Researcher: What is the target, and where does the binder sit?

Modeller: It is the UPF0235 protein GX917_00410 from Candidatus Falkowbacteria, possibly just one domain of it. The binder, a nanobody, is modelled against several strands and a neighbouring helix. Nothing here is measured in a lab: structures and outcomes alike are computed.

Researcher: The target sequence is MLKKFIENLANNKEIYFNVKVIPGAPKTEIRGEMADGTIKIALAAKAEKGEANRELVNYLAKALGVRKYQVKIVSGLTEKHKLIRVGR

The starting nanobody, numbered sequentially rather than by an antibody scheme, is QVQLVESGGGLVQAGGSLRLSCGASGTIVSNYIMGWYRQASGKQRELVASIVSNGNTEYADSVKGRFTISRDNAKNTVYLQMNSLKPEDTAVYYCKAVRIRGGLSDYYWGQGTQVTVSS

The two are predicted to dock like this:
């Protein structure tokens, strides 16, 4: 699933992509890709302020092989649909 | 297809101001993530400011409070207002457009405009 983002990041030094989060799941995992390319991600974190966002950033950093400070939620901080930037 | 042309660069004294413009053709800037990047001599290109489709903006810490990115959809143009300029702001400034397509990102760059801040 994330291979194309890793390749895109390597070629362009930063990438943007959309995610839809599903908080309150038993484990953090990718659940699929929507028709428009949005990545669905279940989060093992409460929907409460900040917890889901921290879990999302941690998961993406690990999955993409980058540091946490390189992952930003650029839009949708309080919404389930989020725009992510990952940059060197 | 998509072409970006920067303008407004030049030589300015420290403390002065410049306004950079990025005119786009072949697309509508409101459908893109637009950004300004800069590259000082011998350094890596770095993000200065970005504006996303919904109007949210981001700034590098080094320019917060001094630079403002904005978008004029009627003129299909993105601006960078640069105030309180410092010699360390000297760089080539590039406009970038990003479109997300099928979960991938497409990138377009302008050719750059030189900004030189003298002491």
């Amino acid at each position: 699933m994330l291979k194309k983002f890793i390749e895109n990041l390597a070629n362009n030094k930063e990438i943007y992509f959309n995610v839809k989060v599903i908080p309150g799941a038993p484990k953090t995992e990718i659940r699929g890709e929507m028709a428009d390319g949005t990545i669905k991600i279940a989060l093992a974190a409460k929907a409460e302020k900040g917890e889901a966002n921290r879990e999302l950033v941690n998961y993406l950093a690990k999955a993409l092989g980058v540091r946490k400070y390189q992952v930003k939620i650029v839009s949708g901080l309080t919404e389930k649909h989020k725009l992510i930037r990952v940059g060197r | 297809q998509v072409q970006l042309v920067e303008s407004g660069g030049g030589l300015v004294q420290a403390g002065g101001s410049l306004r950079l413009s990025c005119g786009a053709s072949g697309t509508i800037v409101s459908n893109y993530i637009m950004g300004w990047y800069r590259q000082a001599s011998g350094k890596q290109r770095e993000l200065v400011a970005s504006i996303v489709s919904n109007g949210n903006t981001e700034y590098a810490d080094s320019v917060k409070g001094r630079f403002t990115i904005s978008r004029d959809n009627a003129k299909n143009t993105v601006y960078l207002q640069m105030n309180s300029l410092k010699p360390e702001d000297t760089a080539v400034y590039y406009c970038k457009a990003v479109r997300i397509r099928g979960g991938l990102s497409d990138y377009y760059w302008g050719q750059g405009t030189q900004v030189t801040v003298s002491s």

Each mutant is made from, and compared with, the best design so far, the incumbent. Does Y to K at binder position 107, in CDR3, help or harm binding?

Modeller: It is predicted to harm it. Y107 rests against target N12 and hydrogen-bonds to the backbone of target E14, whereas the mutant cannot be placed with confidence. A flexible, charged lysine probably makes a poor replacement for the ring.

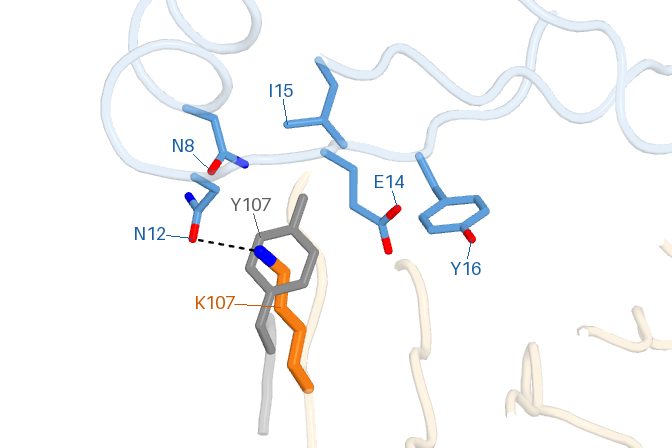
Y to K at 107 near target N12 and E14, with the old side chain gray, the new one orange and target residues blue. Throughout, dashed lines are the polar contacts of just the one model drawn; the text counts only contacts that most of the models share.

Researcher: Could I to Y at position 100, also in CDR3, give a tighter hold?

Modeller: No, the predicted hold is far looser. I100 nestles against target Y16 and F17, and with tyrosine no reliable complex emerges. The larger ring may not fit there.

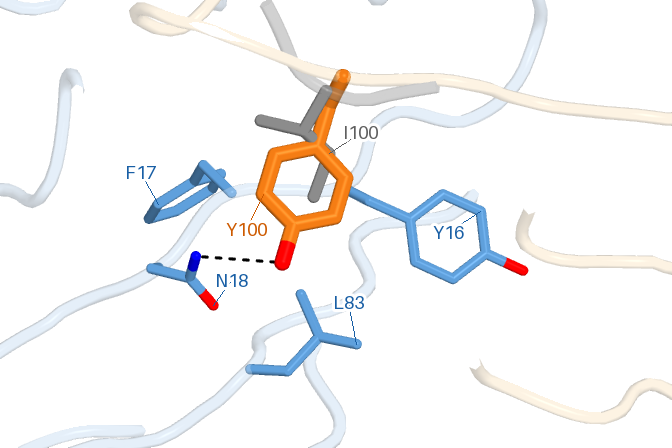
I to Y at 100, beside target Y16 and F17.

Researcher: Do S to R at position 105 and Y to H at 107, together in CDR3, reduce affinity?

Modeller: Yes, predicted affinity falls sharply. S105 hydrogen-bonds to the backbone of target Y16, and Y107 to that of target E14. Both footholds change at once and the mutant's placement is uncertain, so the blame cannot be divided from this pair.

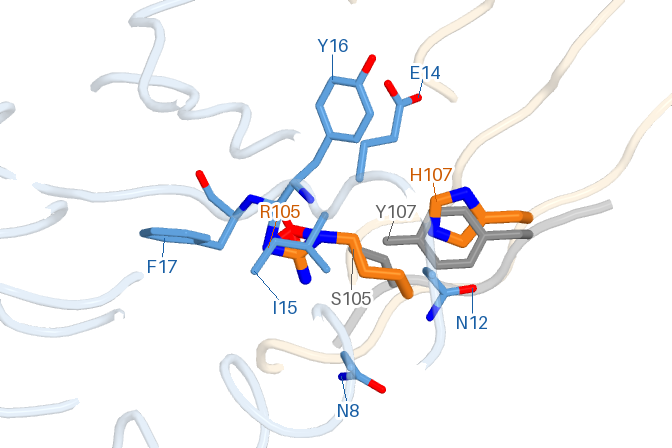
S to R at 105 and Y to H at 107, with target N12, E14 and Y16.

Researcher: Is G to N at position 103, in CDR3, beneficial for engagement?

Modeller: No, it is predicted to be inconsequential. The glycine only grazes target F5, D36 and G37, while asparagine settles against F5. However, binder I100 loses target F17, and the backbone of binder G102 loses its hydrogen bond to target K4. These changes may cancel.

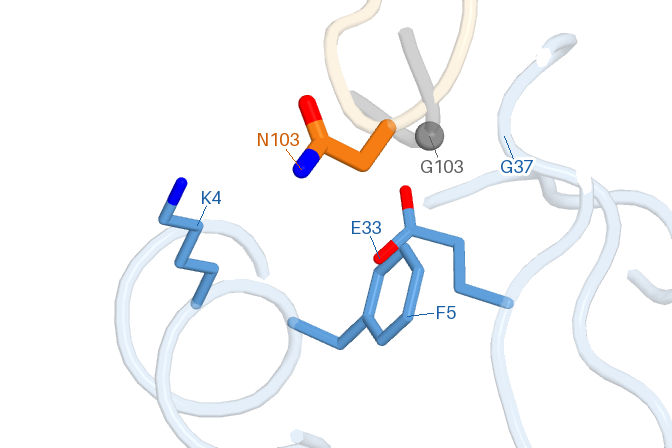
G to N at 103, near target K4 and F5.

Researcher: Does S to R at position 105, by itself, disrupt association?

Modeller: Yes, predicted association is disrupted, though less than in the double mutant, suggesting H107 adds damage there. Serine's hydrogen bond to the target Y16 backbone gives way to an uncertain pose. Arginine may be too long to work so near the strand.

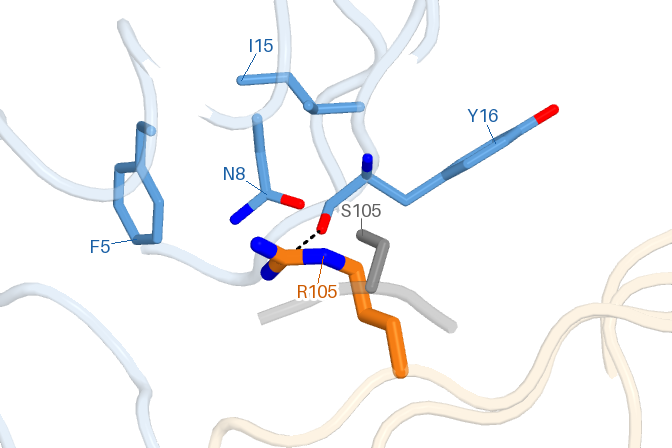
S to R at 105, beside target I15 and Y16.

Researcher: Summarise the consequence of S to N at that same position.

Modeller: Predicted binding is enhanced, and this mutant becomes the incumbent. N105 keeps the hydrogen bond to the target Y16 backbone and also leans on that residue, so a compact amide seems to offer a bond and extra surface. Binder framework residues Y37 and L47 pick up target R88, although Y37 stops packing against target E14 and I100 against target F17.

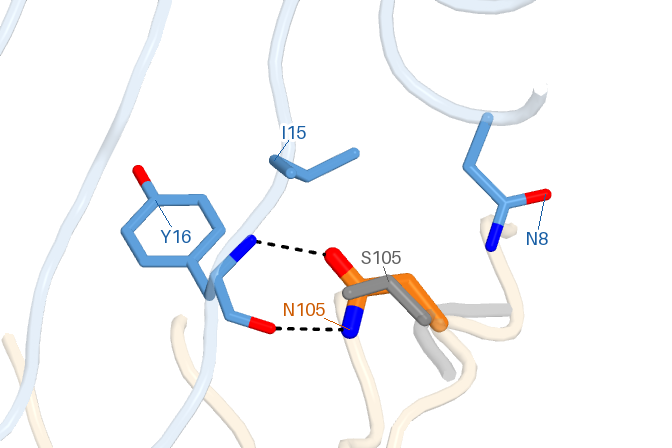
S to N at 105, with target I15 and Y16.

Researcher: Do I to H at position 33, in CDR1, and G to D at 103 help or harm?

Modeller: Neither, really, in the prediction. H33 lies against target Y16 and L83, as isoleucine does. D103 turns glancing contacts into packing with target K4 and F5 and a salt bridge to K4, but sits near the like charge of target E33. Elsewhere, contacts with target F17 and E14 appear while those with R88 and K72 go. Neither substitution's effect is isolated.

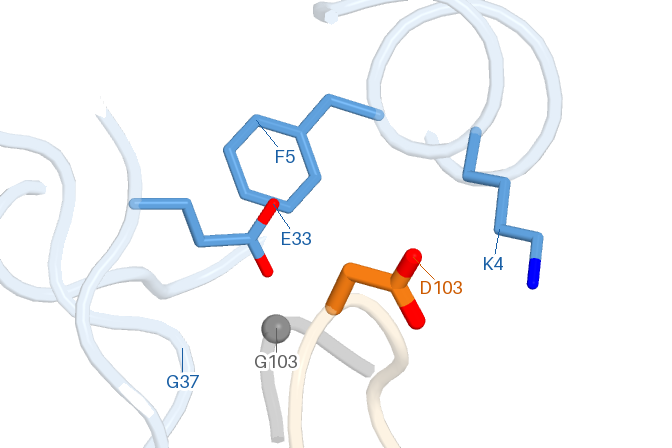
G to D at 103, among target K4, F5 and E33.

Researcher: Could N to M at position 105 tighten the hold?

Modeller: No, the modelled hold is looser. Methionine lies against target I15 and Y16, but its side chain cannot donate the hydrogen bond to the Y16 backbone. Binder Y107 also trades its bond to the target E14 backbone for one to N12, and the target R88 contacts disappear. Packing alone seems insufficient here.

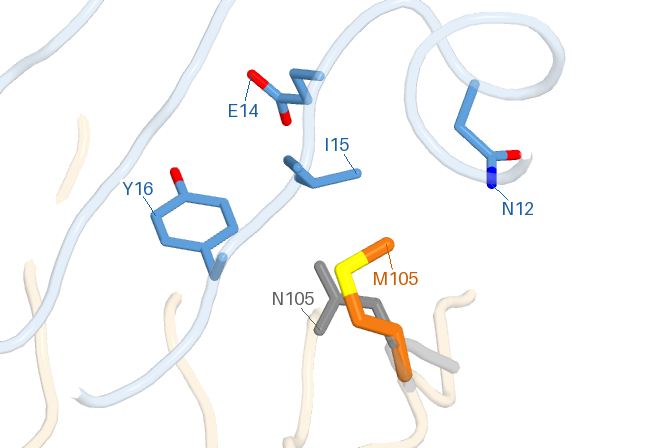
N to M at 105, beside target I15 and Y16.

Researcher: Do V to L at position 98 and G to R at 102, both in CDR3, reduce affinity?

Modeller: No, predicted affinity increases, and both enter the incumbent. Leucine, like valine, covers target Y16, perhaps more fully. R102, like glycine, only brushes the target around K4 and D36. Binder Y37 regains packing on target E14, L47 shifts from target R88 to R85, and E58 exchanges its salt bridge with R85 for packing on target V74. Neither substitution can claim the gain alone.

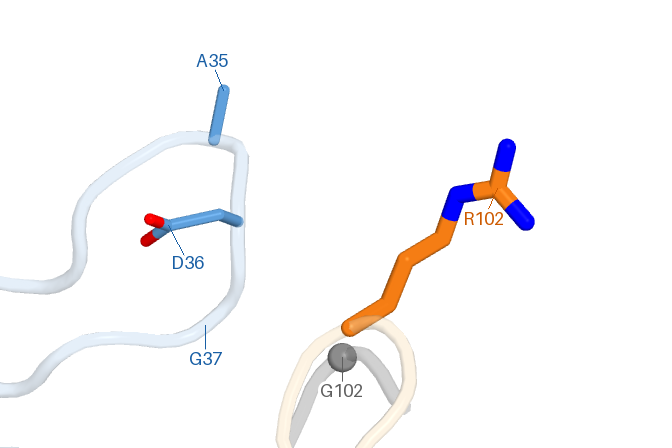
G to R at 102, near target A35, D36 and G37.

Researcher: Is I to T at position 28, in CDR1, beneficial?

Modeller: No, the computed effect is negligible. Neither side chain makes steady contact with the target, which probably explains the indifference.

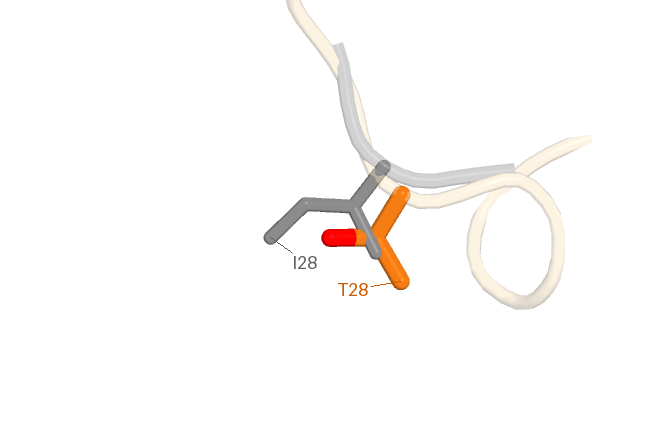
I to T at 28, with no target residue close enough to draw.

Researcher: Does E to D at position 58, in CDR2, disrupt association?

Modeller: No, predicted association is essentially unaffected. E58 rests on target V74, whereas the shorter aspartate forms salt bridges with target K72 and R85. Exposed charge pairs compete with water, which may be why the exchange earns nothing. The incumbent stays.

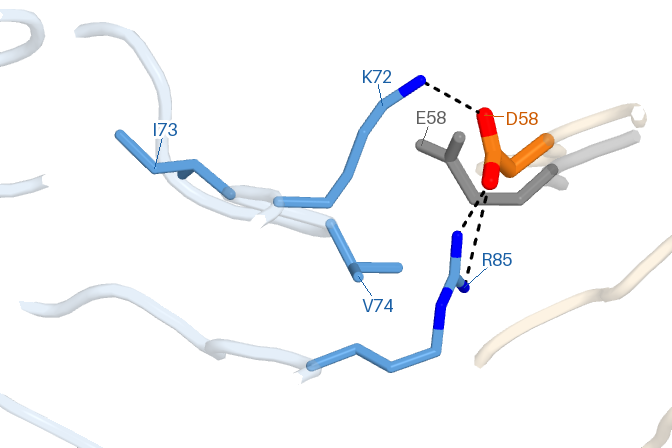
E to D at 58, with target K72, V74 and R85.

Researcher: Summarise the mutant with K to N at position 96 and I to L at 100, both in CDR3.

Modeller: Predicted binding is greatly reduced. K96 forms a salt bridge with target E14, which neutral asparagine cannot reproduce, and I100 fits against target Y16 and F17. The mutant has no trustworthy pose, and either change could be responsible.

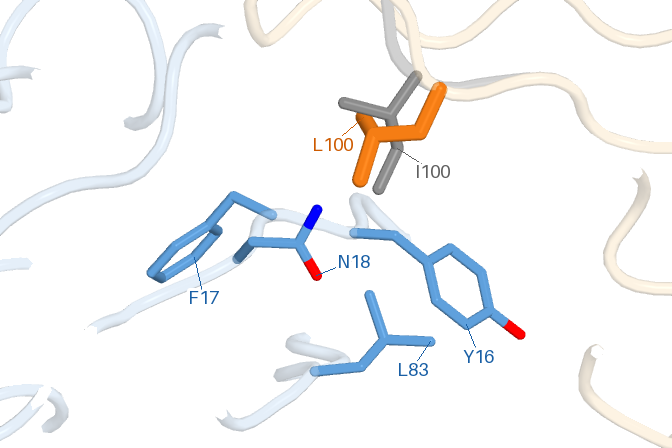
I to L at 100, beside target Y16 and F17.

Researcher: Does L to I at position 104, in CDR3, help or harm?

Modeller: Neither, according to the model. By now leucine only skims target K4, and isoleucine makes no lasting contact, so there seems little to lose.

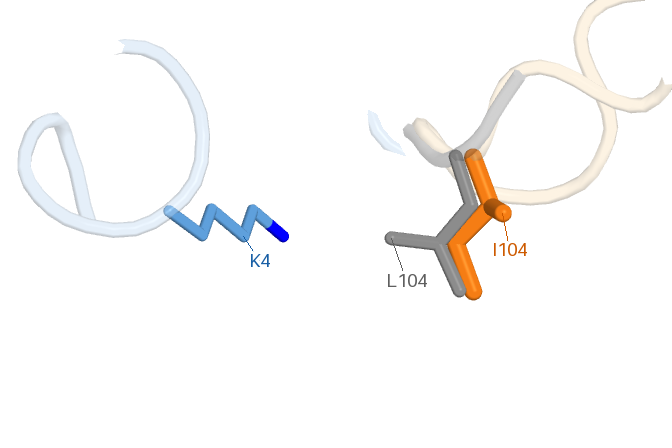
L to I at 104, near target K4.

Researcher: Could N to R at position 54, in CDR2, give a tighter hold?

Modeller: No, a far looser one is predicted. Arginine retains asparagine's hydrogen bond to target S75 and adds a salt bridge to target E79, while binder L47 loses target R85 and N105 gains packing on target Y16. These contacts do not explain so large a drop.

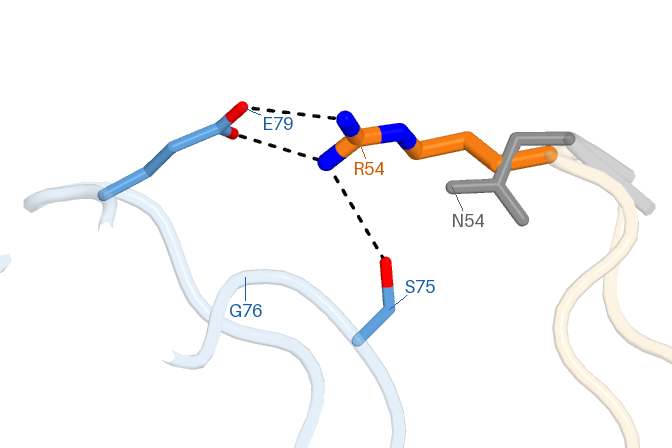
N to R at 54, with target S75 and E79.

Researcher: Does Y to F at position 107 reduce affinity?

Modeller: No, affinity is expected to increase, making this the incumbent. At this stage Y107 both hydrogen-bonds to target N12 and packs against it; phenylalanine keeps only the packing. Given the lysine result, the ring seems to matter and the hydroxyl to be dispensable, though the contacts do not show why removing it helps.

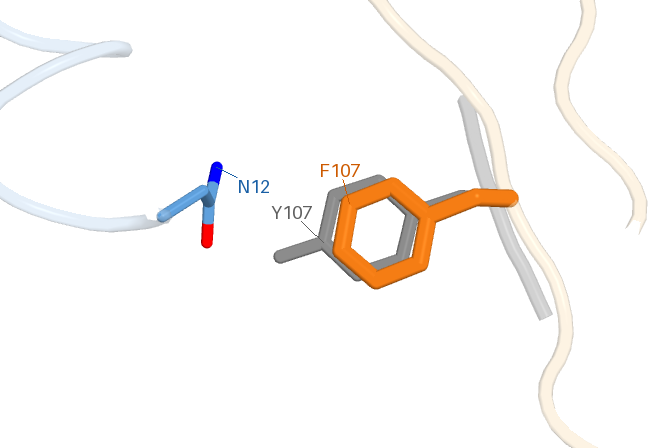
Y to F at 107, against target N12.

Researcher: Are I to A at position 100 and L to R at 104 beneficial together?

Modeller: No, they are predicted to be strongly detrimental. Alanine removes most of the side chain that meets target Y16 and F17, and arginine puts a positive charge where leucine skims target K4. Either could hurt, but no dependable pose is available to check.

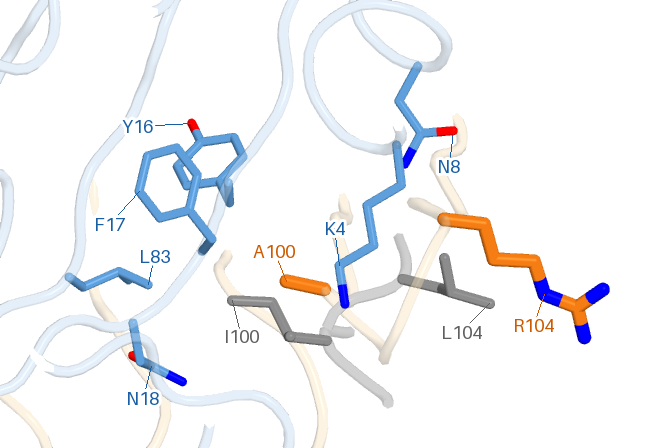
I to A at 100 and L to R at 104, with target K4, Y16 and F17.

Researcher: Does I to L at position 100, on its own, disrupt association?

Modeller: Yes, predicted association weakens. Leucine still meets target Y16 and F17, so isoleucine's particular branching may be what fits. The loss is milder than when paired with N96, hinting that the K96 salt bridge matters too, although the incumbent has changed in between.

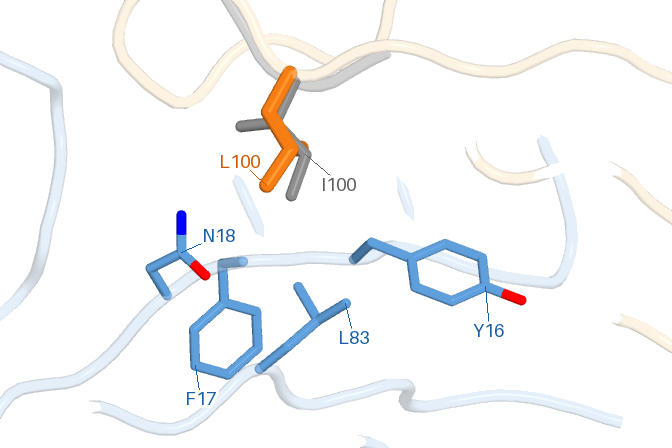
I to L at 100, against target Y16 and F17.

Researcher: Summarise the consequence of N to W at position 56, in CDR2.

Modeller: Predicted binding is much reduced. Asparagine hardly reaches target V74 and S75, whereas tryptophan presses against target V74 and L77, and binder E58 gains a salt bridge to target K72. The added contacts leave the loss unexplained; the bulky ring may disturb how the loop sits.

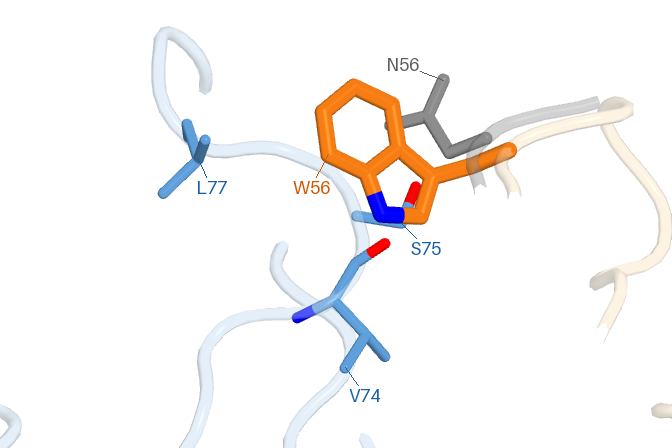
N to W at 56, near target V74, S75 and L77.

Researcher: Does N to D at position 54 help or harm?

Modeller: Neither, in the prediction, so the incumbent stands. Aspartate is nearly the same size as asparagine and keeps the hydrogen bond to target S75. Set beside arginine, this suggests the position prefers a short side chain, or dislikes positive charge.

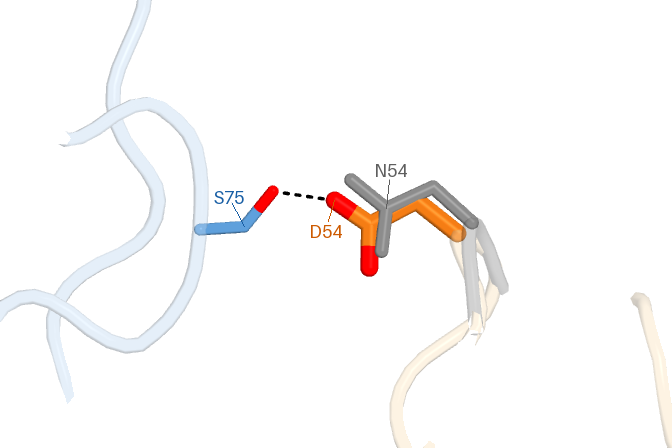
N to D at 54, beside target S75.

Researcher: Which design is best overall?

Modeller: The one carrying S to N at 105, V to L at 98, G to R at 102 and Y to F at 107. Its predicted binding is far better than the starting design's, though the modelled interface is only moderately confident.

Its sequence is QVQLVESGGGLVQAGGSLRLSCGASGTIVSNYIMGWYRQASGKQRELVASIVSNGNTEYADSVKGRFTISRDNAKNTVYLQMNSLKPEDTAVYYCKALRIRRGLNDFYWGQGTQVTVSS

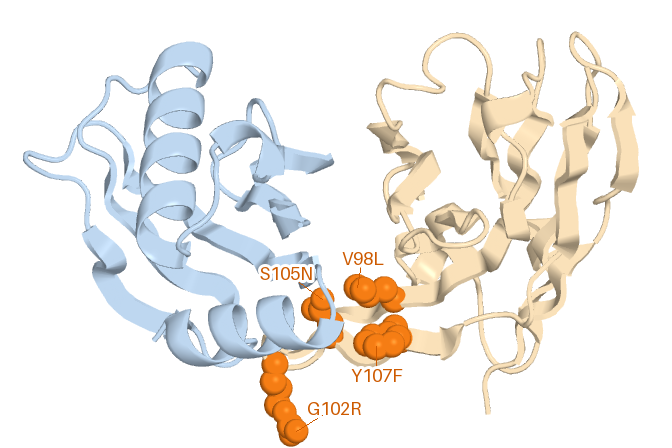
The final complex, with the target pale blue, the binder pale orange and side chains that differ from the start as orange spheres.

Researcher: What does this target want from a binder?

Modeller: The predictions favor a close fit along the target strand from E14 to F17, mainly through CDR3. Binder I100 meets target Y16 and F17, and no replacement tried matches it. L98 and I33 also cover Y16, although leucine's benefit is inseparable from that of R102. Position 105 favors a compact hydrogen-bond donor for the Y16 backbone, and 107 a phenyl ring against target N12. Binder K96 and Y37 hold target E14, so both look worth keeping.

Alongside, binder V52 meets target L83, L47 meets target R85, and a short polar residue at 54 bonds to target S75. Positions 28, 58, 103 and 104 tolerate the modest changes tried, without gain.

The predictions argue against reshaping position 100, long side chains at 105, lysine at 107, arginine at 54 and tryptophan at 56. Extra salt bridges or added bulk do not by themselves improve modelled binding.